The target is a DUF982 domain-containing protein from the Rhizobium/Agrobacterium group.

Target sequence: MIIVLMIAEANHAIAPLKIEWGSFETLSTVEGLARCLIDQWPADCTTDAYVTALMVCAAVLTGGDEDTAEDARAAFVDAAHEVGLSVSPDDDFI

Starting antibody Fv, numbered sequentially along each chain: VH: EVQLQQSGAELVRPGASVKLSCTASGFTLTDNPIHWVKQRPEQGLEWIGRIIPVVGRTEYDPSFQGKATITADTSSNTAYLELSSLTSEDTAVYYCTRSDYRKRQPMDYWGQGTSVTVSS VL: DIQMTQSPASLSASVGETVTITCRASGNVRKYLAWYQQKQGKSPQLLVYNANNLADGVPSRFSGSGSGTQYSLKINSLQPEDFGSYYCQHTYSAPSQTFGGGTKLEVK

The predicted pose of the binder on its target:
């Protein structure tokens, strides 16, 4: 996977998200968002919002200037909501 | 300055396969999804499928599953469409195009098209 | 799995007239809808994205509108260069990004 190339840790943190499917984990980095999109997304449930979330994550992880970790988080939430997958902020992760 | 340059016209026999190429310039192939679109003579546009080169994921319209194979070579900045078991129904112009994920995926730049003619 | 129904299939109009082309989606596409122009012998070109945003360089006489399942492309004061074919496309869901059947706009 091209996403797994050299990744700088700085600026990849996100406000935490709890997913209510798959591993039920809290996602706290853009790397976590990307892995969820690749490994835990329903295989027959791809939308253009899903593709957008993948592309924004990839742009952040490869060091692009135009997309931020916050953009990746927002795109992930949008993709989840379009297919009825439940996500929420994780207040317990503070 | 964004361009998609497609390979030249193909004349092929029924039952053969053909592999078409689409080389990007003015952007890196991994920056955008790349799509293939079919247009038979005097007909409309048919979406074949796409590749998301940064993750290597492909998706196809069900009617092209088993007919079309989309690949990409990021080192040469080139996407490919392979069509197998050709019949007269595959005679068409084939376009490659990219979509802009920041604008909800419109196809903003198109290749010039490659004509494929299947003749017996 | 969303199907696009585009109408009319063909349309004759004179220079200076205003025309409207419509697309109906079999399900809600949430304004993820694009319009393309294809002149004879040429590749398609993007006109409108997100239902109502004009692509760069597109004249303001073109406009897109709609929401939900119903969308329209309007061309005010037709110019000679506007004749050709027009296609809508939803960009909402995979596995298919479905084009409408097209509208051929011809000079009367």
């Amino acid at each position: 996977m091209i996403i797994v190339l050299m990744i700088a840790e700085a600026n990849h943190a996100i406000a935490p998200l709890k997913i209510e499917w798959g591993s039920f984990e809290t996602l706290s980095t853009v790397e976590g968002l990307a892995r969820c999109l690749i490994d835990q997304w329903p295989a027959d449930c791809t939308t253009d919002a899903y593709v957008t979330a993948l592309m924004v994550c990839a742009a952040v992880l490869t060091g692009g200037d135009e997309d931020t970790a916050e953009d990746a988080r927002a795109a992930f939430v949008d993709a989840a909501h379009e297919v009825g997958l439940s996500v929420s902020p994780d207040d317990d992760f503070i | 300055e964004v361009q998609l340059q497609q390979s030249g016209a193909e004349l092929v026999r029924p039952g053969a396969s053909v592999k078409l190429s689409c080389t990007a310039s003015g952007f890196t192939l991994t920056d955008n999804p790349i799509h293939w679109v079919k247009q038979r003579p005097e007909q409309g546009l048919e979406w074949i499928g796409r590749i998301i080169p940064v993750v290597g994921r492909t998706e196809y319209d069900p009617s092209f599953q088993g007919k079309a194979t989309i690949t990409a070579d990021t080192s040469s900045n080139t996407a490919y469409l392979e069509l197998s078991s050709l019949t007269s129904e595959d005679t068409a112009v084939y376009y490659c195009t990219r979509s802009d994920y920041r604008k909800r995926q419109p196809m903003d730049y198109w290749g010039q098209g490659t004509s494929v003619t299947v003749s017996s | 799995d969303i199907q696009m129904t585009q109408s009319p299939a063909s349309l004759s109009a004179s220079v200076g007239e205003t025309v409207t082309i419509t697309c109906r989606a079999s399900g809600n596409v949430r304004k993820y809808l694009a319009w393309y122009q294809q002149k004879q012998g040429k590749s398609p070109q993007l006109l409108v994205y997100n239902a109502n945003n004009l692509a760069d360089g597109v004249p303001s006489r073109f406009s897109g509108s709609g929401s939900g399942t119903q969308y329209s492309l309007k061309i005010n004061s037709l110019q000679p260069e506007d004749f050709g074919s027009y296609y809508c496309q939803h960009t909402y869901s995979a596995p298919s990004q479905t084009f409408g059947g097209g509208t051929k706009l011809e000079v009367k």

All structures and binding changes here come from computed predictions of each variant's interface, not from measurement.

If the starting design is edited by heavy Y101L with light T91R, Y92R and A94T, it is predicted to bind less strongly. Heavy Tyr101, in CDR-H3, lies against the target's Thr52, Met55 and Val56 and hydrogen bonds to its Asp67. Leucine has neither the ring nor the hydroxyl, but the variant has no reliable pose, and the light swaps could also be responsible.

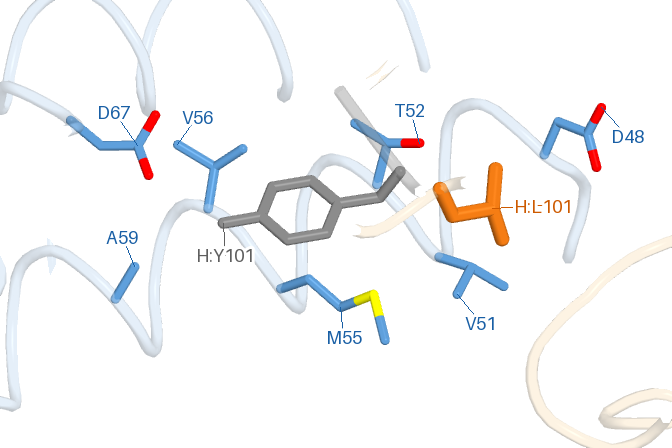
Heavy Y101L near the target's Thr52, Met55, Val56 and Asp67, with the old side chain gray, the new one orange and target residues blue. Here and below, any dashes link polar atoms that lie close in one sampled model; only those that persist from model to model count as bonds in the text.

The parent is changed by light Y32F, and the model predicts impaired binding. Light Tyr32, in CDR-L1, has no stable contact with the target, so the contacts do not explain why removing its hydroxyl leaves the pose uncertain.

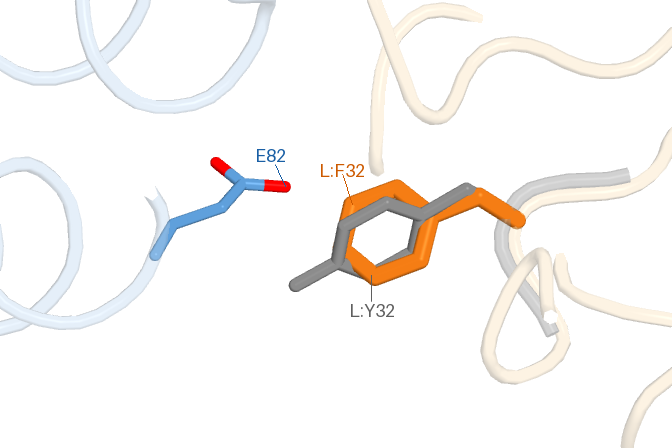
Light Y32F with the target's Glu82.

The heavy R102K variant's engagement with the target likely fades. Heavy Arg102, in CDR-H3, forms salt bridges with Glu66 and Asp67 on a target loop. Lysine keeps the charge, yet no dependable pose emerges. Arginine's longer reach and broad guanidinium group probably suit these adjacent carboxylates better.

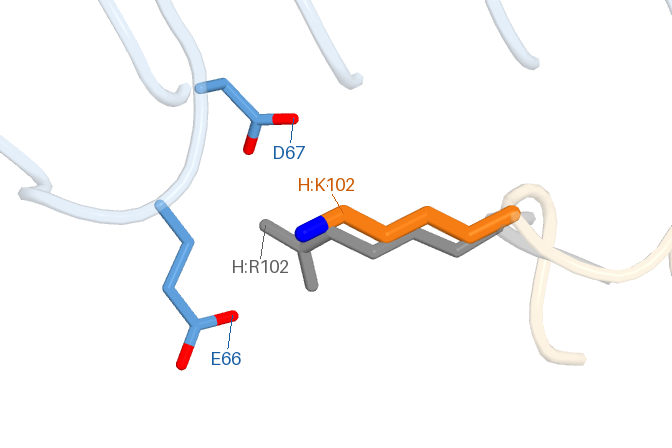
Heavy R102K, overlaid on the parent's pose, with the target's Glu66 and Asp67.

Predicted affinity following heavy T30E and Y101F turns out lower. Phenylalanine keeps the ring of heavy Tyr101 but cannot hydrogen bond to the target's Asp67. Glutamate adds charge where heavy Thr30 grazes the target's nonpolar Ile2 and Met55. Either could hurt, and the pose is too uncertain to say which.

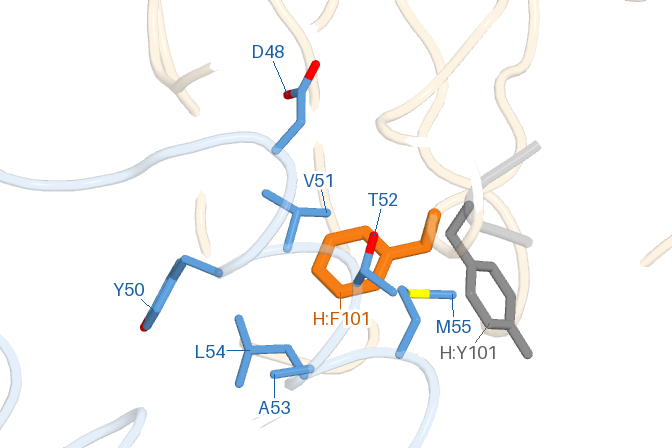
Heavy Y101F, overlaid on the parent's pose, near the target's Val51, Thr52 and Met55.

With heavy P53V and R102T, the antibody is expected to bind less strongly, and it is not placed with confidence. Short, neutral threonine cannot replace the salt bridges from heavy Arg102 to the target's Glu66 and Asp67. Heavy Pro53 only brushes the target's Ile2, though it may help shape CDR-H2.

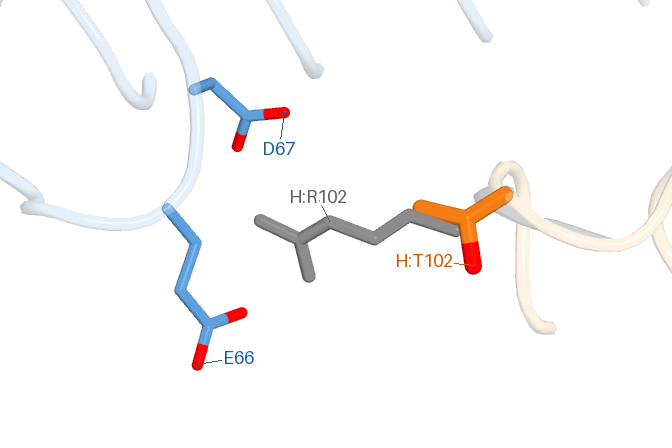
Heavy R102T, overlaid on the parent's pose, with the target's Glu66 and Asp67.

Changing the parent by heavy S99A has essentially no net effect on predicted binding. Neither residue makes a lasting target contact from this CDR-H3 position. Light Tyr32 now rests against the target's Asp48, without evident benefit, and the swap is not kept.

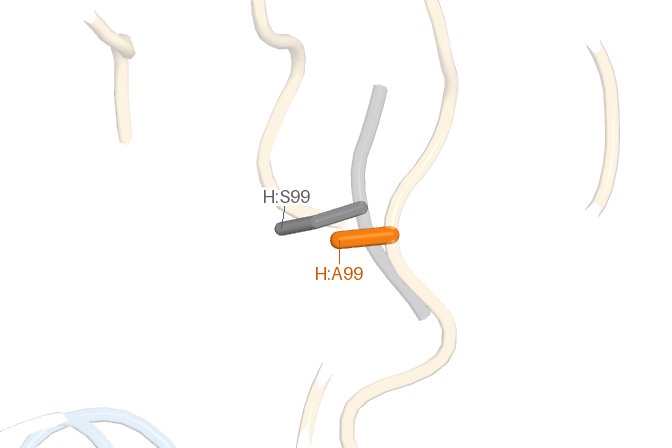
Heavy S99A, with no target residue close enough to draw.

With heavy V54F and light T91F, engagement likely weakens. Heavy Val54, in CDR-H2, sits against the target's Ala58, while light Thr91, in CDR-L3, skims its Asp48. A phenyl ring might crowd either site, although the model settles on no pose that would show this.

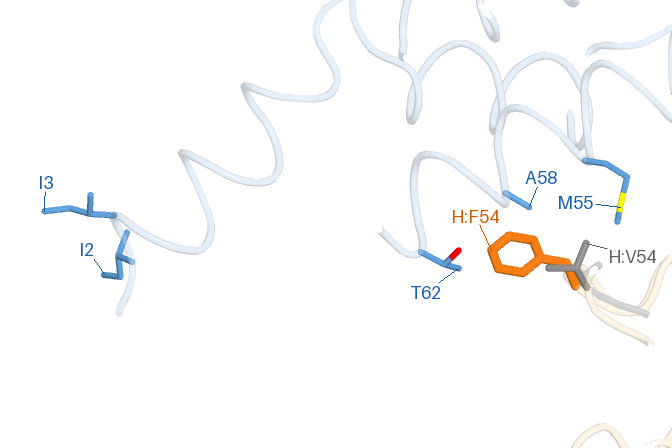
Heavy V54F near the target's Ile2, Ile3, Met55 and Ala58.

Computed affinity after heavy T30S and light T91D is lower, with the binding geometry unresolved. Serine trims a residue that hardly meets the target. Aspartate puts a negative charge near the target's Asp48, making repulsion a plausible but unisolated cause.

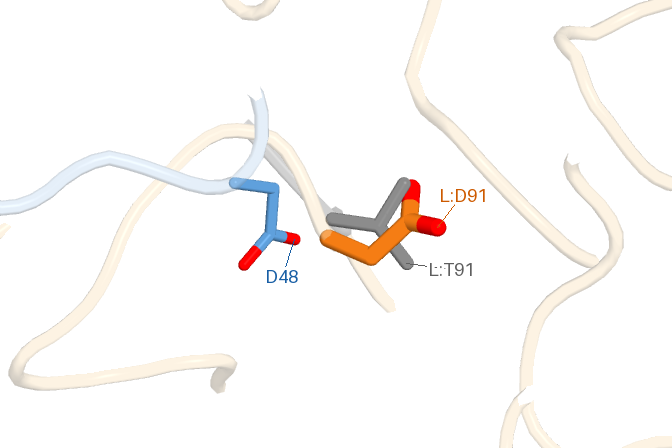
Light T91D, overlaid on the parent's pose, with the target's Asp48.

If the parent receives heavy R102I and light A94G, it should bind less strongly by prediction. No firm pose results. Isoleucine offers only hydrocarbon to the target's Glu66 and Asp67, whereas light Ala94 has just glancing contact with its Thr46 and Thr47. Losing the arginine is the likelier cause.

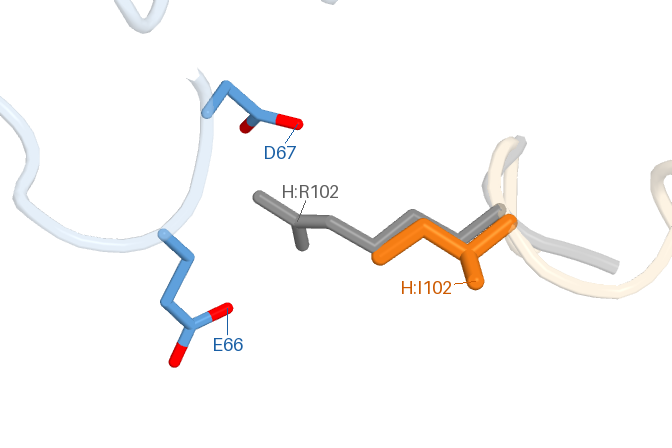
Heavy R102I, overlaid on the parent's pose, with the target's Glu66 and Asp67.

The next variant combines heavy N32K, V54N and Y101H with light Y92R, and modelled binding suffers. Lysine brings charge near the target's Met55, asparagine makes the contact with its Ala58 polar, and histidine shortens the reach toward its Asp67. Light Tyr92 lies only loosely by the target's Asp48 and Glu82. Without a trustworthy pose, these effects cannot be separated.

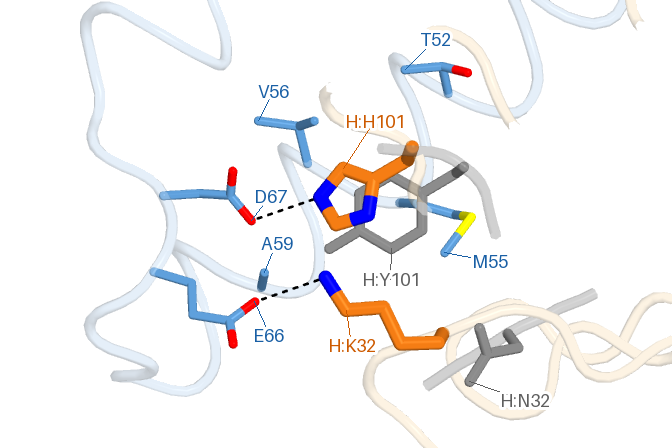
Heavy Y101H and N32K near the target's Thr52, Met55, Glu66 and Asp67.

The heavy Q105N variant's engagement likely intensifies. Heavy Gln105, in CDR-H3, simply leans on the target's Asp48, while asparagine hydrogen bonds to it, and light Gln97 gives up its own bond to that residue. The shorter side chain apparently positions its amide better. This variant becomes the parent.

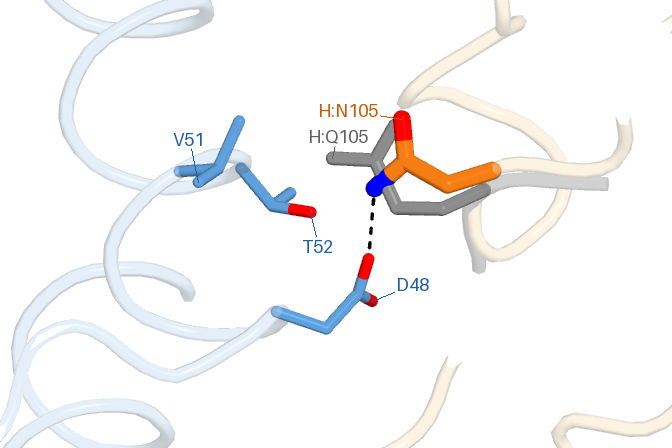
Heavy Q105N with the target's Asp48, Val51 and Thr52.

Predicted affinity following heavy D100N and N105Q comes out lower. The restored glutamine rests on the target's Asp48 and hydrogen bonds to its Thr52 instead, and light Gln97 regains its bond to Asp48. This fits a preference for asparagine, though heavy position 100, which holds no steady target contact in either form, could contribute indirectly.

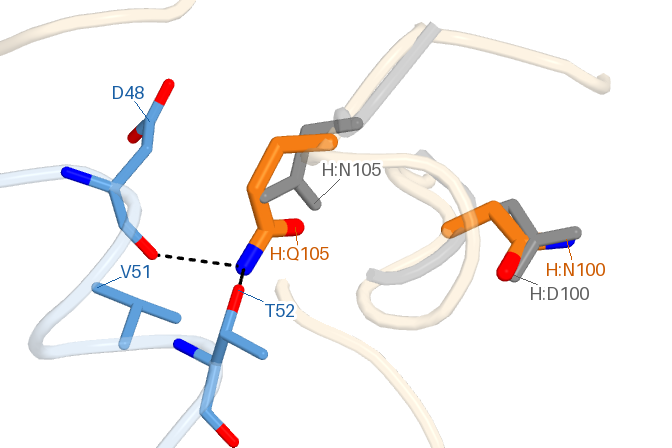
Heavy N105Q and D100N with the target's Asp48, Val51 and Thr52.

Edited by heavy R57Q and light A94G, the antibody is predicted to bind more strongly. Heavy Arg57, in CDR-H2, hydrogen bonds to the target's Tyr50 and Ile38 backbone, whereas glutamine only brushes its Thr46 and Tyr50. Light Gly94 stays in slight contact near the target's Thr47, and heavy Pro33 settles onto its Met55. Giving up hydrogen bonds does not explain a gain, but the smaller residues may let the antibody seat better. Both swaps are carried forward.

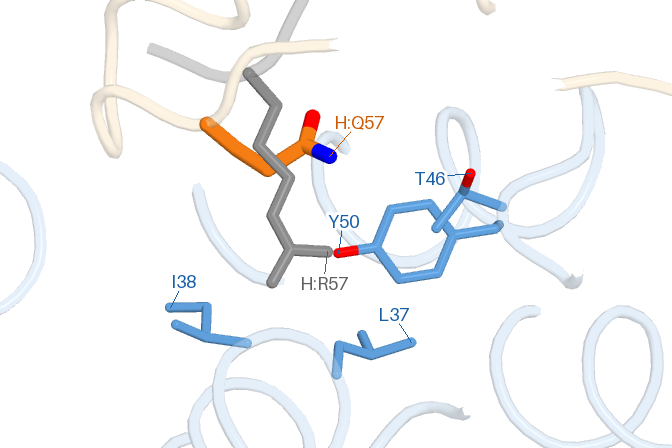
Heavy R57Q with the target's Ile38, Thr46 and Tyr50.

The light S93N swap leaves computed binding about the same. Both residues just graze the target's Thr47. Nearby, light Arg30 pairs with the target's Glu82, the light Tyr92 backbone bonds to its Asp48, and heavy Asn105 shifts its bond to the Asp48 backbone. These rearrangements bring no clear advantage, and the parent stays.

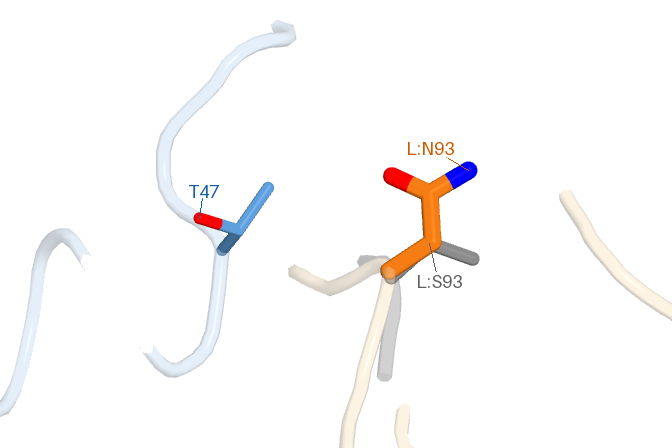
Light S93N with the target's Thr47.

With heavy P33F and light Y32R, Y92W and P95R, engagement likely falls sharply, and no credible pose remains. Heavy Pro33 rests on the target's Met55 and light Tyr92 on its Glu82, and both become bulkier. Light Tyr32 and Pro95 are peripheral contacts that become charged. Crowding, or loop distortion from losing the prolines, is plausible.

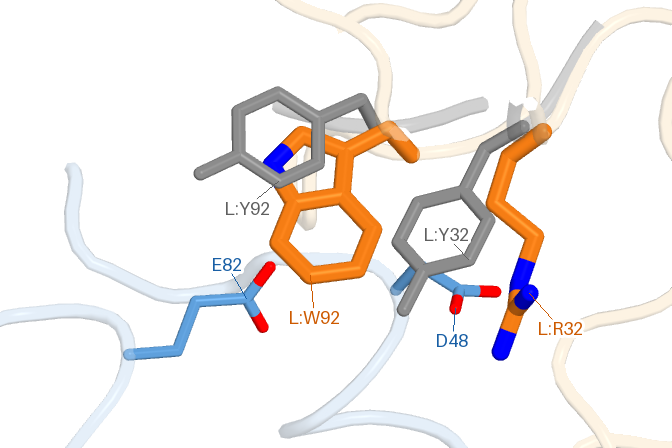
Light Y92W and Y32R, overlaid on the parent's pose, with the target's Asp48 and Glu82.

Modelled affinity following heavy V54D, E59R and N105L with light T91K is far lower, and the placement is unreliable. Aspartate brings charge to the target's nonpolar Ala58. Arginine replaces heavy Glu59, which hydrogen bonds to the target's Thr46, and leucine cannot reproduce the bond from heavy Asn105 to its Asp48. Any benefit from a lysine near Asp48 fails to compensate.

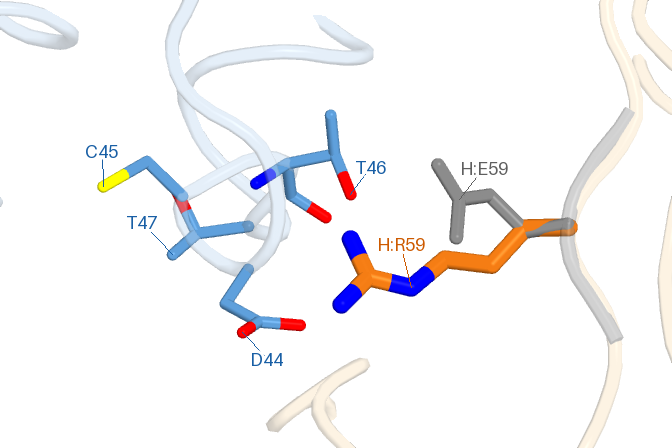
Heavy E59R, overlaid on the parent's pose, near the target's Asp44, Thr46 and Thr47.

If the parent takes heavy V55A with light V29I, Y32V and Y92F, it is expected to bind more strongly. Heavy Ala55 retains valine's contacts with the target's Ile38 and Leu54 but leaves its Ile3. Light Phe92 still lies against the target's Glu82 and adds a backbone-to-backbone hydrogen bond with its Asp48. Light Val32 just reaches that aspartate, and light Ile29 makes no stable contact.

Elsewhere, light Gly94 bonds backbone to backbone with the target's Thr46, light Arg30 forms a salt bridge with its Glu82, and heavy Gln57 settles on its Tyr50. Reduced bulk may allow a closer fit, though no single swap can be credited. This variant becomes the parent.

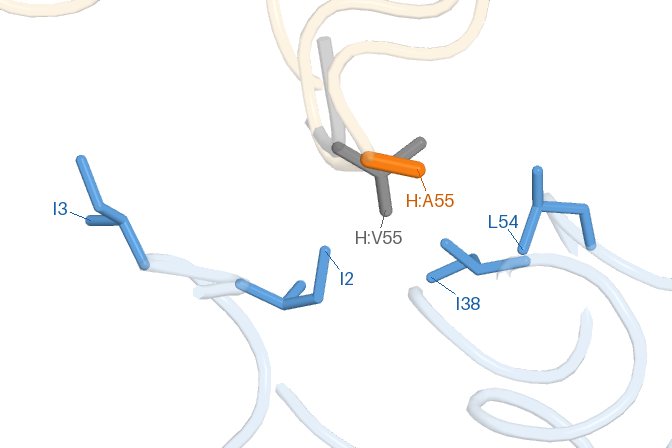
Heavy V55A with the target's Ile2, Ile3, Ile38 and Leu54.

The parent is changed by heavy N32L, P33M, V54Y and N105V, and predicted binding is impaired. Heavy Met33 meets the target's Val51 in place of Met55, and heavy Tyr54 trades packing on its Ala58 for a faint touch on Met55. Heavy Leu32 and Val105 lose already slight contacts. Heavy Ile52 and Tyr101 find new partners, but CDR-H2 releases the target's Ile38 and Leu54, suggesting that the added bulk displaces the antibody.

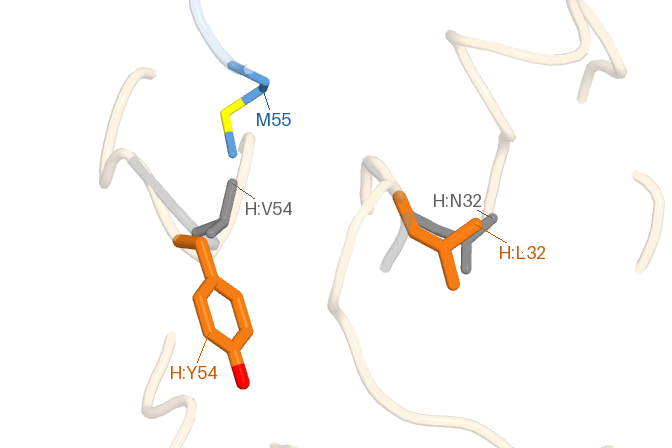
Heavy V54Y and N32L with the target's Met55, the parent overlaid on the variant's pose.

The best design carries heavy V55A, R57Q and Q105N with light V29I, Y32V, Y92F and A94G. It is predicted to bind far better than the start, with moderate confidence in the interface.

Its sequence: VH: EVQLQQSGAELVRPGASVKLSCTASGFTLTDNPIHWVKQRPEQGLEWIGRIIPVAGQTEYDPSFQGKATITADTSSNTAYLELSSLTSEDTAVYYCTRSDYRKRNPMDYWGQGTSVTVSS VL: DIQMTQSPASLSASVGETVTITCRASGNIRKVLAWYQQKQGKSPQLLVYNANNLADGVPSRFSGSGSGTQYSLKINSLQPEDFGSYYCQHTFSGPSQTFGGGTKLEVK

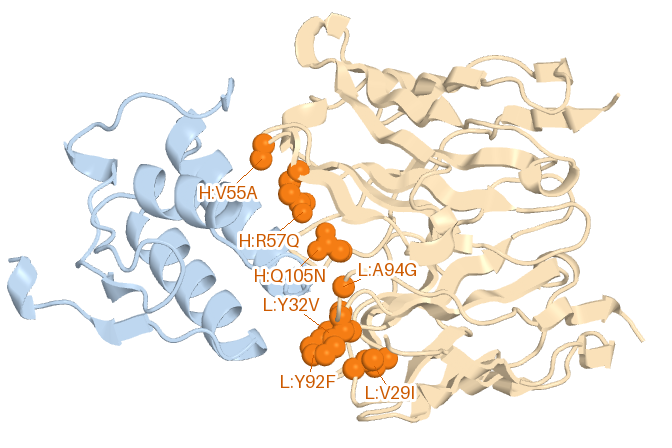
The final complex, with the target pale blue, the antibody pale orange and side chains that differ from the start as orange spheres.

The predictions favor compact nonpolar residues against the target's helical surface: heavy Pro33 on Met55, Ile52 on Val51 and Leu54, Val54 on Ala58, and Ala55 on Ile38 and Leu54. Neutral heavy Gln57 suits the target's Tyr50, and heavy Tyr101 covers its Thr52 and Met55. Every variant replacing that tyrosine fares worse, though always alongside other swaps.

The target's acidic residues are best met by arginines: heavy Arg102 at Glu66 and Asp67, where even lysine falls short, heavy Arg104 at Asp48, and light Arg30 at Glu82. Heavy Glu59 hydrogen bonds to the target's Thr46, while light Phe92 and Gly94 pair with its backbone at Asp48 and Thr46. Asparagine is favored at heavy 105, although its contact is slight in the final model.

The predictions argue against replacing heavy Arg102 and, less decisively because the swaps come in groups, against bulk or polarity at heavy 54, enlarging heavy Pro33, and large or charged residues at light 91.